A protein surface made mostly of loops poses an awkward chemical problem: exposed backbone and small polar side chains lie among nonpolar ones, so a binder must cover the greasy patches while replacing the hydrogen bonds that water provided. Here that surface belongs to a RidA family protein from Pseudomonadota, and the binder is a nanobody.

Target sequence: MGKRRSIDVEGFSHGANPIPAASRVGNIVMTGGVSGLDPATQTIPPDAAEQCRLMFANLRRILEAAGTSPDDVVKVTVWIRNQKVREVINPQWLAMFPNAASRPARHTLLNENLAGSLLIQCDAMAVITAG

Starting nanobody: QVQLVESGGGLVQAGGSLRLSCAASGSTYRFNEEGWYRQAPGKQRELVATIYYDGSTNYADSVKGRFTISRDNAKNTVYLQMNSLKPEDTAVYYCRHELAGMDGADFYWGQGTQVTVSS

A model of the two together, with the target as the first chain:
């Protein structure tokens, strides 16, 4: 039995890079970079709000593939290419984490050097509590 | 394996025109963004024009109104029509295409084609 398990999701690609969507050790899950990639078409829409919607949808799929859910997320780090992108986050954030008493921590950071066409990207940490 | 091959460069008098072509092969996915960059001797490589998968385009200010990027999906080829050429357009022109990814993107570059604009 291996201690670390790589989590793959159909349609999630890092091109030629040998990177899983997430890693899991015991009850701890760490995602890699999560973007607004449309897994059906392998494209990133030009609109920041649509990228953000897909990014959160992709995050959910990764968490589910790892055997967890948004309820177990402890921290999300969000990277934005410019300050205007910040305004697209809260609608998706509130949709995924509607209970104010039970939201993960969030750190939103500016990164004007995000790869390629990315306007927004995140990563997340989840801790699976005993079922 | 993705390969990009540029063609259409050469020597042209100021005020003239050239059309560059970039033929792509080896990709099983459509490119998210396709485009052209150029590098003059002693300078950094700079963006010239891009075309996004949805057909929208972006141009460097120095070429707006003179250069047009276009795509022929049937030939898997991207073109740069360069009109009203100036000596300062002299450079090696490279096509660059983006395959999108979750963590980042992969970029593929051609080997370049020389454009020389004489006064």
């Amino acid at each position: 039995m291996g201690k670390r398990r790589s989590i793959d999701v159909e349609g999630f690609s890092h091109g030629a890079n040998p990177i899983p969507a997430a890693s899991r050790v015991g009850n701890i899950v760490m995602t890699g970079g999560v973007s607004g990639l449309d897994p059906a078409t392998q494209t990133i829409p030009p609109d920041a709000a649509e990228q953000c919607r897909l990014m959160f949808a992709n995050l959910r799929r990764i968490l589910e593939a790892a055997g967890t859910s948004p309820d177990d997320v402890v921290k999300v780090t969000v990277w934005i290419r410019n300050q205007k992108v910040r305004e697209v986050i809260n609608p998706q954030w509130l949709a995924m984490f509607p209970n104010a008493a039970s939201r993960p921590a969030r750190h939103t950071l500016l990164n004007e050097n995000l790869a390629g066409s990315l306007l927004i990207q995140c990563d997340a940490m989840a801790v699976i509590t005993a079922g | 394996q993705v390969q990009l091959v540029e063609s259409g460069g050469g020597l042209v008098q100021a005020g003239g025109s050239l059309r560059l072509s970039c033929a792509a092969s080896g990709s099983t996915y459509r490119f998210n963004e396709e485009g052209w960059y150029r590098q003059a001797p002693g300078k950094q490589r700079e963006l010239v024009a891009t075309i996004y998968y949805d057909g929208s385009t972006n141009y460097a200010d120095s070429v707006k109104g003179r250069f047009t990027i276009s795509r022929d999906n049937a030939k898997n080829t991207v073109y740069l029509q360069m009109n009203s050429l100036k000596p300062e357009d002299t450079a090696v022109y490279y096509c660059r295409h983006e395959l999108a990814g979750m963590d980042g993107a992969d970029f593929y570059w051609g080997q370049g084609t020389q454009v020389t604009v004489s006064s």

Every structure and binding outcome here comes from prediction, with nothing measured. Numbering runs sequentially along each chain and follows no antibody scheme. Mutations are always in the nanobody, and each mutant is built on and compared with the current lead, initially the starting design.

Tyr29Phe + Asp103Asn is predicted to be neutral. In CDR1, Phe29 rests on target Gln42 as tyrosine did. In CDR3, Asn103 keeps its hydrogen bonds to target Gly33 and Gln121, while trading contact with His14 for Ile19. Neither the hydroxyl nor the charge seems essential, and the lead stays.

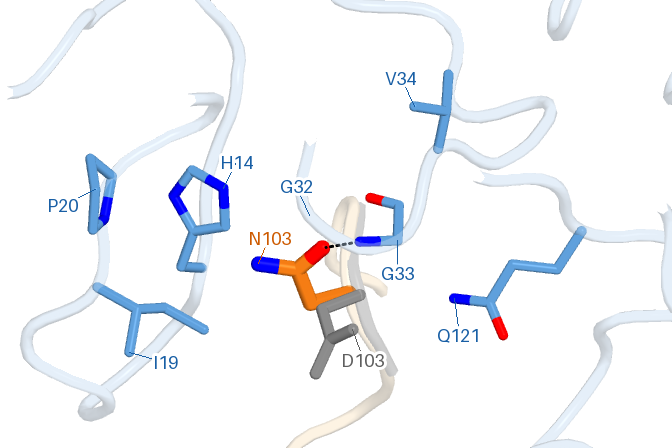
Asp103Asn near target His14, Ile19, Gly33 and Gln121, with the old side chain gray, the new one orange and target residues blue. Only one of the repeated predictions is pictured each time, with dashes for its possible hydrogen bonds; a bond that most other predictions lack is treated as absent in the text.

Tyr53Arg + Asp106Tyr is expected to hurt badly, yielding no reliable model of the complex. Tyr53 in CDR2 lay across target Thr43, Ile44 and Pro45, while Asp106 hydrogen-bonded to target Ala16 and Asn17. Losing either the flat ring or the polar anchor could be responsible.

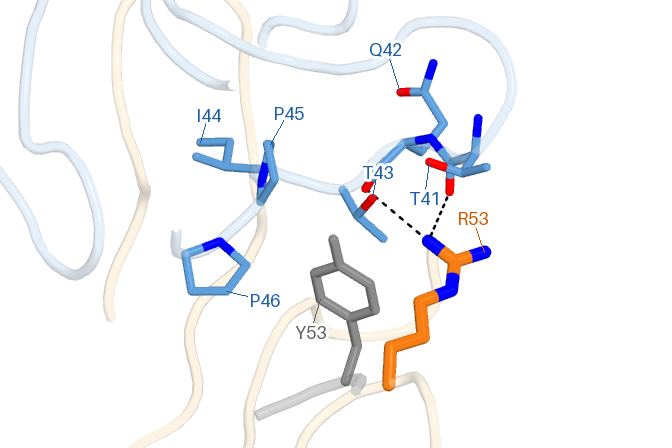
Tyr53Arg beside target Thr43, Ile44 and Pro45.

For Glu33Lys + Gly101Phe, the predicted effect is positive. Residue 33 only grazes target Ser117 in either form. Glycine's backbone hydrogen bond to target Ser35 gives way to a ring lying on Ser13, His14 and Gly15. That added surface plausibly outweighs hydrogen bonds also lost by nanobody Tyr52 and Met102, although the charge reversal may contribute. This becomes the current lead.

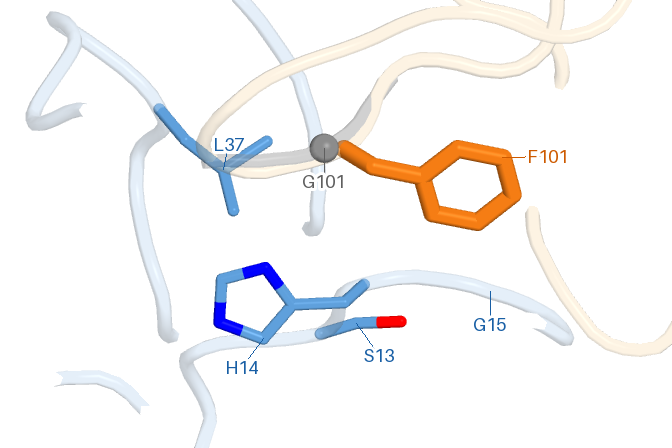
Gly101Phe beside target Ser13, His14 and Gly15.

Tyr29Phe + Phe101Thr is predicted to be deleterious. Thr101 regains the backbone bond to target Ser35 but covers only His14, and Phe29 slips off target Gln42. Since Tyr29Phe was tolerated earlier, the missing ring at 101 is the likelier cause.

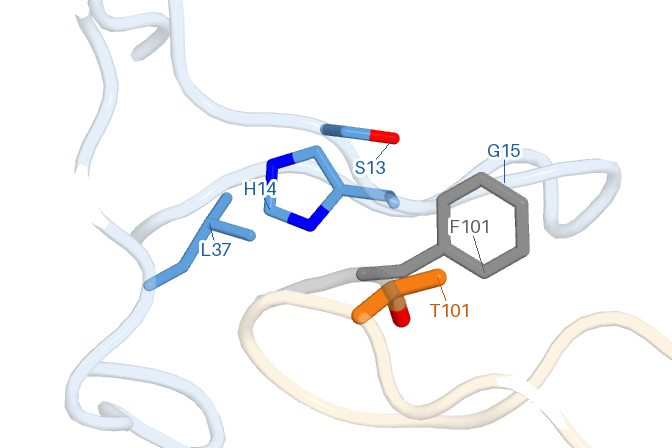
Phe101Thr near target Ser13, His14 and Gly15.

Lys33Glu + Glu98Ser is expected to hurt. Glu98, in CDR3, lay against target Gly116 and hydrogen-bonded to both the backbone and side chain of Ser117. Serine makes no lasting contact, probably being too short. Glu33 takes over the bonds to Ser117, apparently without fully compensating.

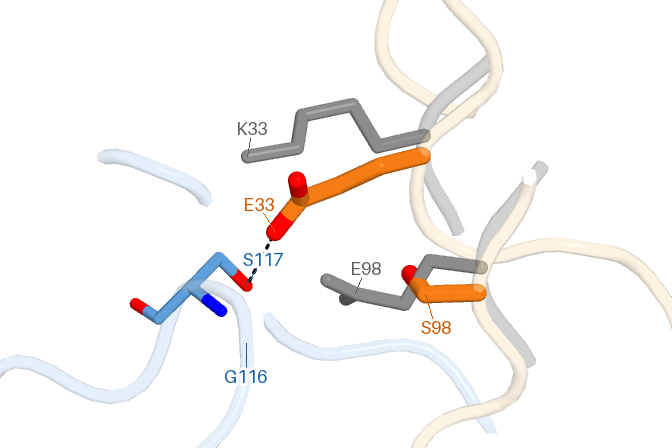
Lys33Glu + Glu98Ser beside target Gly116 and Ser117.

With Tyr52His + Ala105Lys, the predicted effect is strongly negative, and no dependable pose emerges. Tyr52 touched target Pro46, and Ala105 touched target Ala115. Both mutations bring more polar groups to nonpolar contacts, a possible explanation.

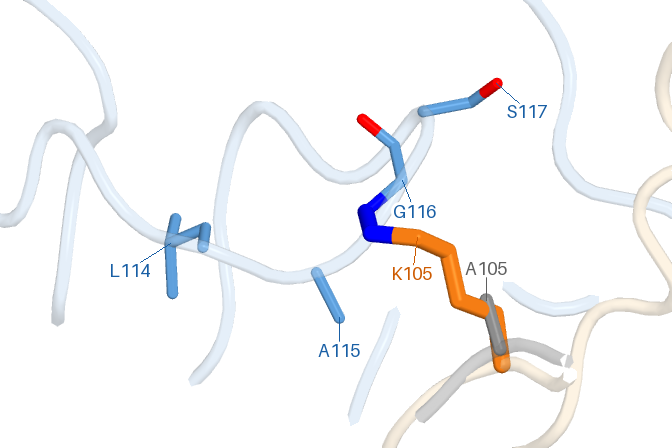
Ala105Lys near target Ala115 and Gly116.

Arg30Lys + Asn32Leu is predicted to be highly deleterious, leaving the binding mode unresolved. Both original CDR1 residues touched target Thr43, and Asn32 hydrogen-bonded to the backbone of target Ile44. Leucine's side chain cannot make that bond, making it a stronger suspect than the charge-preserving lysine.

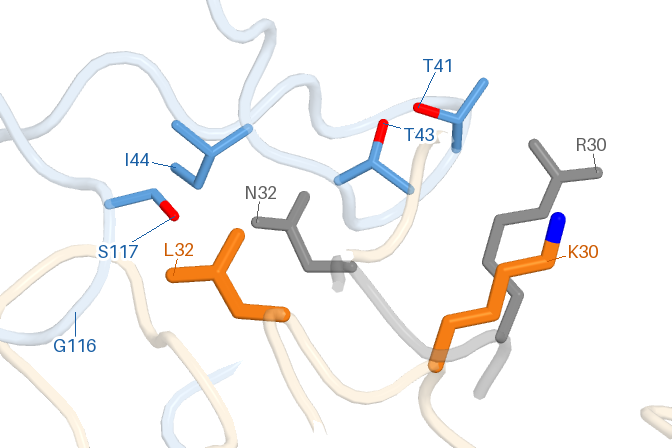
Arg30Lys + Asn32Leu near target Thr43 and Ile44.

Lys33Gly + Glu98Thr is expected to hurt severely, with no trustworthy complex. Lys33 hardly met the target, but threonine probably cannot reach target Ser117 as Glu98 did, and glycine offers no substitute side chain.

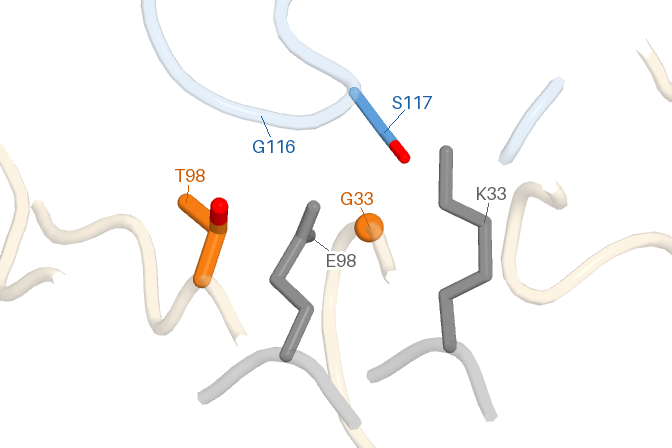
Lys33Gly + Glu98Thr near target Gly116 and Ser117.

Ala100Ile + Asp103Asn is expected to make little difference. Ile100 extends alanine's contact with target Ile44 to Thr43 and Leu118, while Asn103 keeps aspartate's contacts. However, nanobody Asn32 loses its packing on target Ile44, and Tyr53 on Pro45, so the bulk may merely redistribute contact. The lead is unchanged.

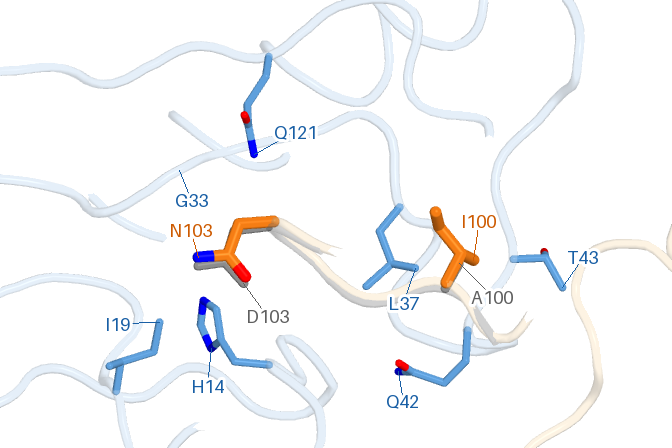
Ala100Ile + Asp103Asn among target His14, Gly33, Thr43 and Leu118's neighboring residue Gln121.

The predicted effect of Ser56Trp + Ala105Thr is negative. Neither serine nor tryptophan at CDR2 position 56 holds a contact. Thr105 exchanges packing on target Ala115 for a hydrogen bond to the Gly116 backbone, and nanobody Phe101 and Asp103 gain backbone bonds. These contacts do not readily explain the decline.

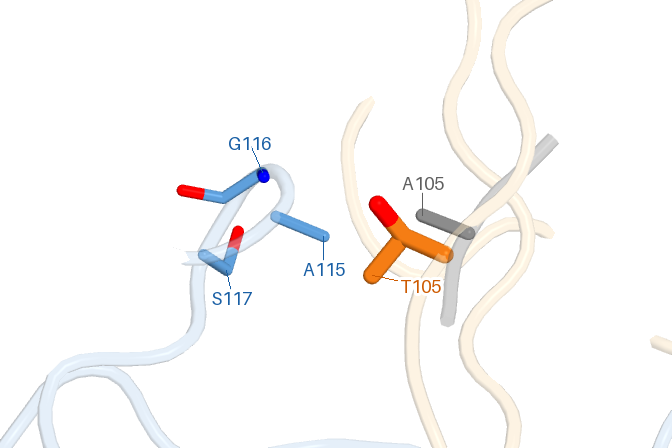
Ala105Thr beside target Ala115 and Gly116.

Tyr52Phe + Asp54Asn is predicted to be beneficial. Phe52 keeps target Pro46 and adds Ser117, while Asn54 settles against the proline that aspartate only brushed. Shedding a hydroxyl and a charge may make this nonpolar ring easier to bury, though their shares cannot be separated. Both mutations enter the current lead.

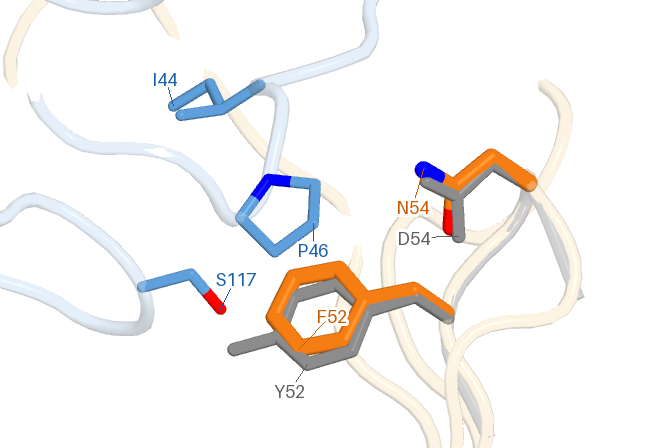
Tyr52Phe + Asp54Asn around target Ile44, Pro46 and Ser117.

Phe101Asn + Met102Gly is expected to hurt. Asn101 hydrogen-bonds to target His14 and Ser35, and Gly102 still makes backbone bonds to Ser13 and Ser35. Gone, however, are the ring's broad coverage and methionine's packing against target Phe12, His14, Val34, Ser35 and Leu37. Hydrogen bonds seem a poor replacement for filling this space.

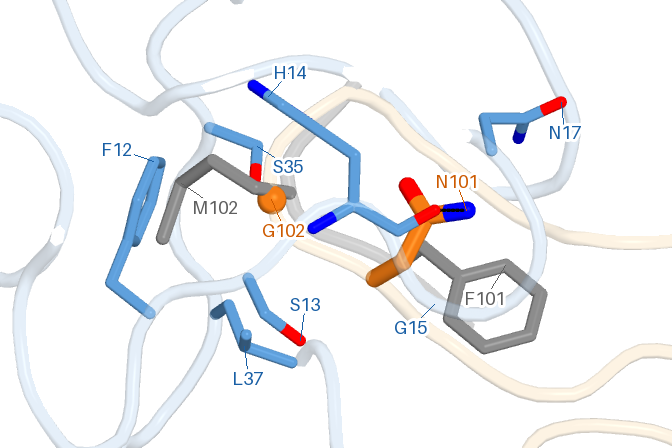
Phe101Asn + Met102Gly among target Phe12, His14, Ser35 and Leu37.

For Tyr53Leu + Met102Leu, the predicted effect is sharply negative. Leu53 retains only target Thr43, giving up Ile44 and Pro45. Leu102 stays well surrounded, gaining target Ala21 and Ile62 but losing its packing on Ser35 and Leu37. Nanobody Arg30 and Phe52 also lose contacts. The thinner CDR2 coverage is a plausible cause, though branching at 102 may matter too.

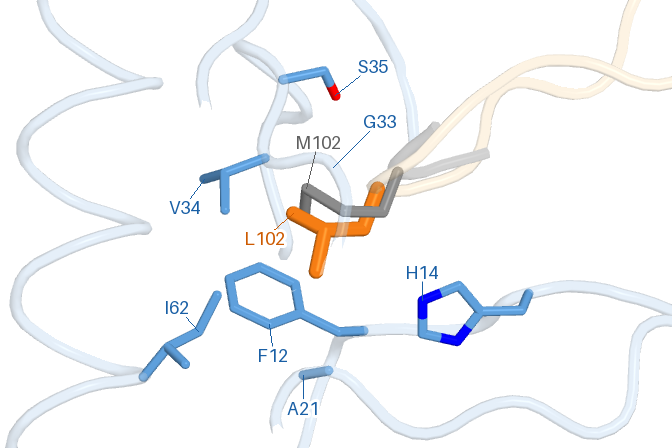
Met102Leu among target Phe12, Ala21, Val34 and Ile62.

Tyr53Arg + Glu98Asp is predicted to be very deleterious, and no convincing pose forms. Arginine removes the aromatic cover from target Thr43 through Pro45. Aspartate keeps glutamate's charge but, one carbon shorter, may not reach target Ser117.

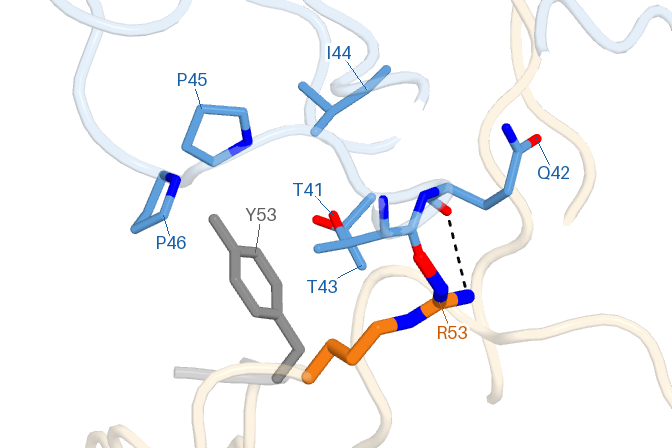
Tyr53Arg alongside target Thr43, Ile44 and Pro45.

Ser56Val + Gly104Ser is expected to help. Val56 rests on target Pro46, which serine scarcely reached, suggesting that a compact hydrophobe suits this spot. Ser104 in CDR3 only skims target His14, Asn17 and Ala115, while nanobody Lys33 gains a hydrogen bond to target Ser117. Either mutation could contribute, and the pair becomes the current lead.

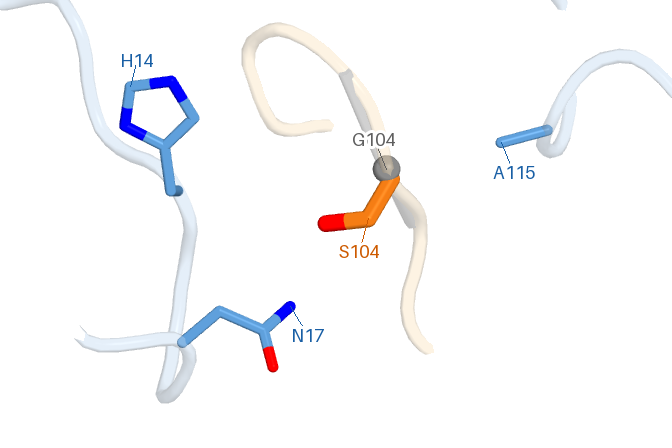
Gly104Ser near target His14, Asn17 and Ala115.

Glu98Leu + Asp103Leu is expected to hurt greatly, with no credible bound arrangement. Leucine cannot reproduce the side-chain bonds from Glu98 to target Ser117, and at 103 it replaces a polar group lying against target Gly33.

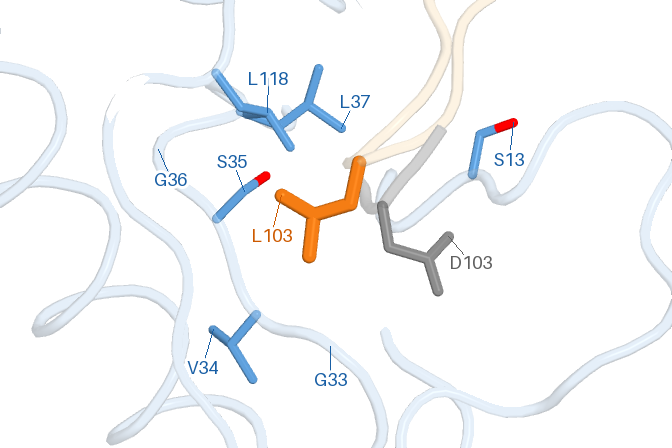
Asp103Leu, overlaid on the current lead's pose, near target Gly33, Val34 and Ser35.

The best design therefore carries Glu33Lys + Tyr52Phe + Asp54Asn + Ser56Val + Gly101Phe + Gly104Ser. It has a confidently modelled interface and is predicted to bind far better than the start.

Final nanobody: QVQLVESGGGLVQAGGSLRLSCAASGSTYRFNKEGWYRQAPGKQRELVATIFYNGVTNYADSVKGRFTISRDNAKNTVYLQMNSLKPEDTAVYYCRHELAFMDSADFYWGQGTQVTVSS

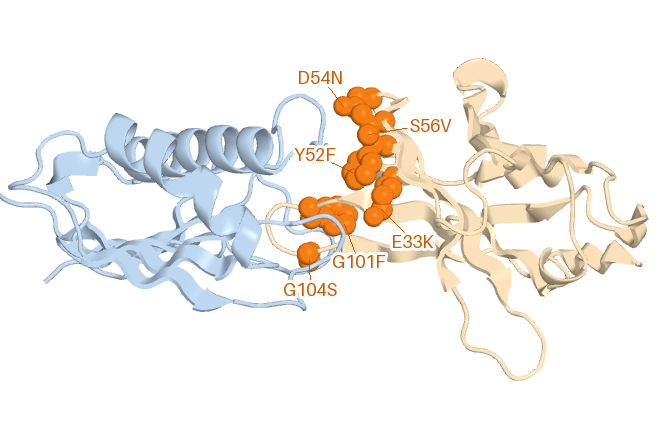
The whole final complex, with the target pale blue, the nanobody pale orange and side chains that differ from the start as orange spheres.

Because the mutations came in pairs, each preference remains an inference. In CDR3, the predictions favor an aromatic ring at 101 over target Ser13 to Gly15, methionine at 102 among target Phe12, Val34 and Leu37, and glutamate at 98 reaching target Ser117. In CDR2, they favor Tyr53 across target Thr43 to Pro45, with uncharged Phe52, Asn54 and Val56 around target Pro46. In CDR1, they favor keeping Asn32 bonded to the target Ile44 backbone. Position 103 tolerates aspartate or asparagine, and 100 accepts isoleucine without evident gain.

The predictions disfavor shortening Glu98 or making it nonpolar, replacing the rings at 53 and 101, stripping the side chain from 102, and enlarging Ala105. Above all, they favor keeping the polar anchors while extending nonpolar coverage of the target's loops.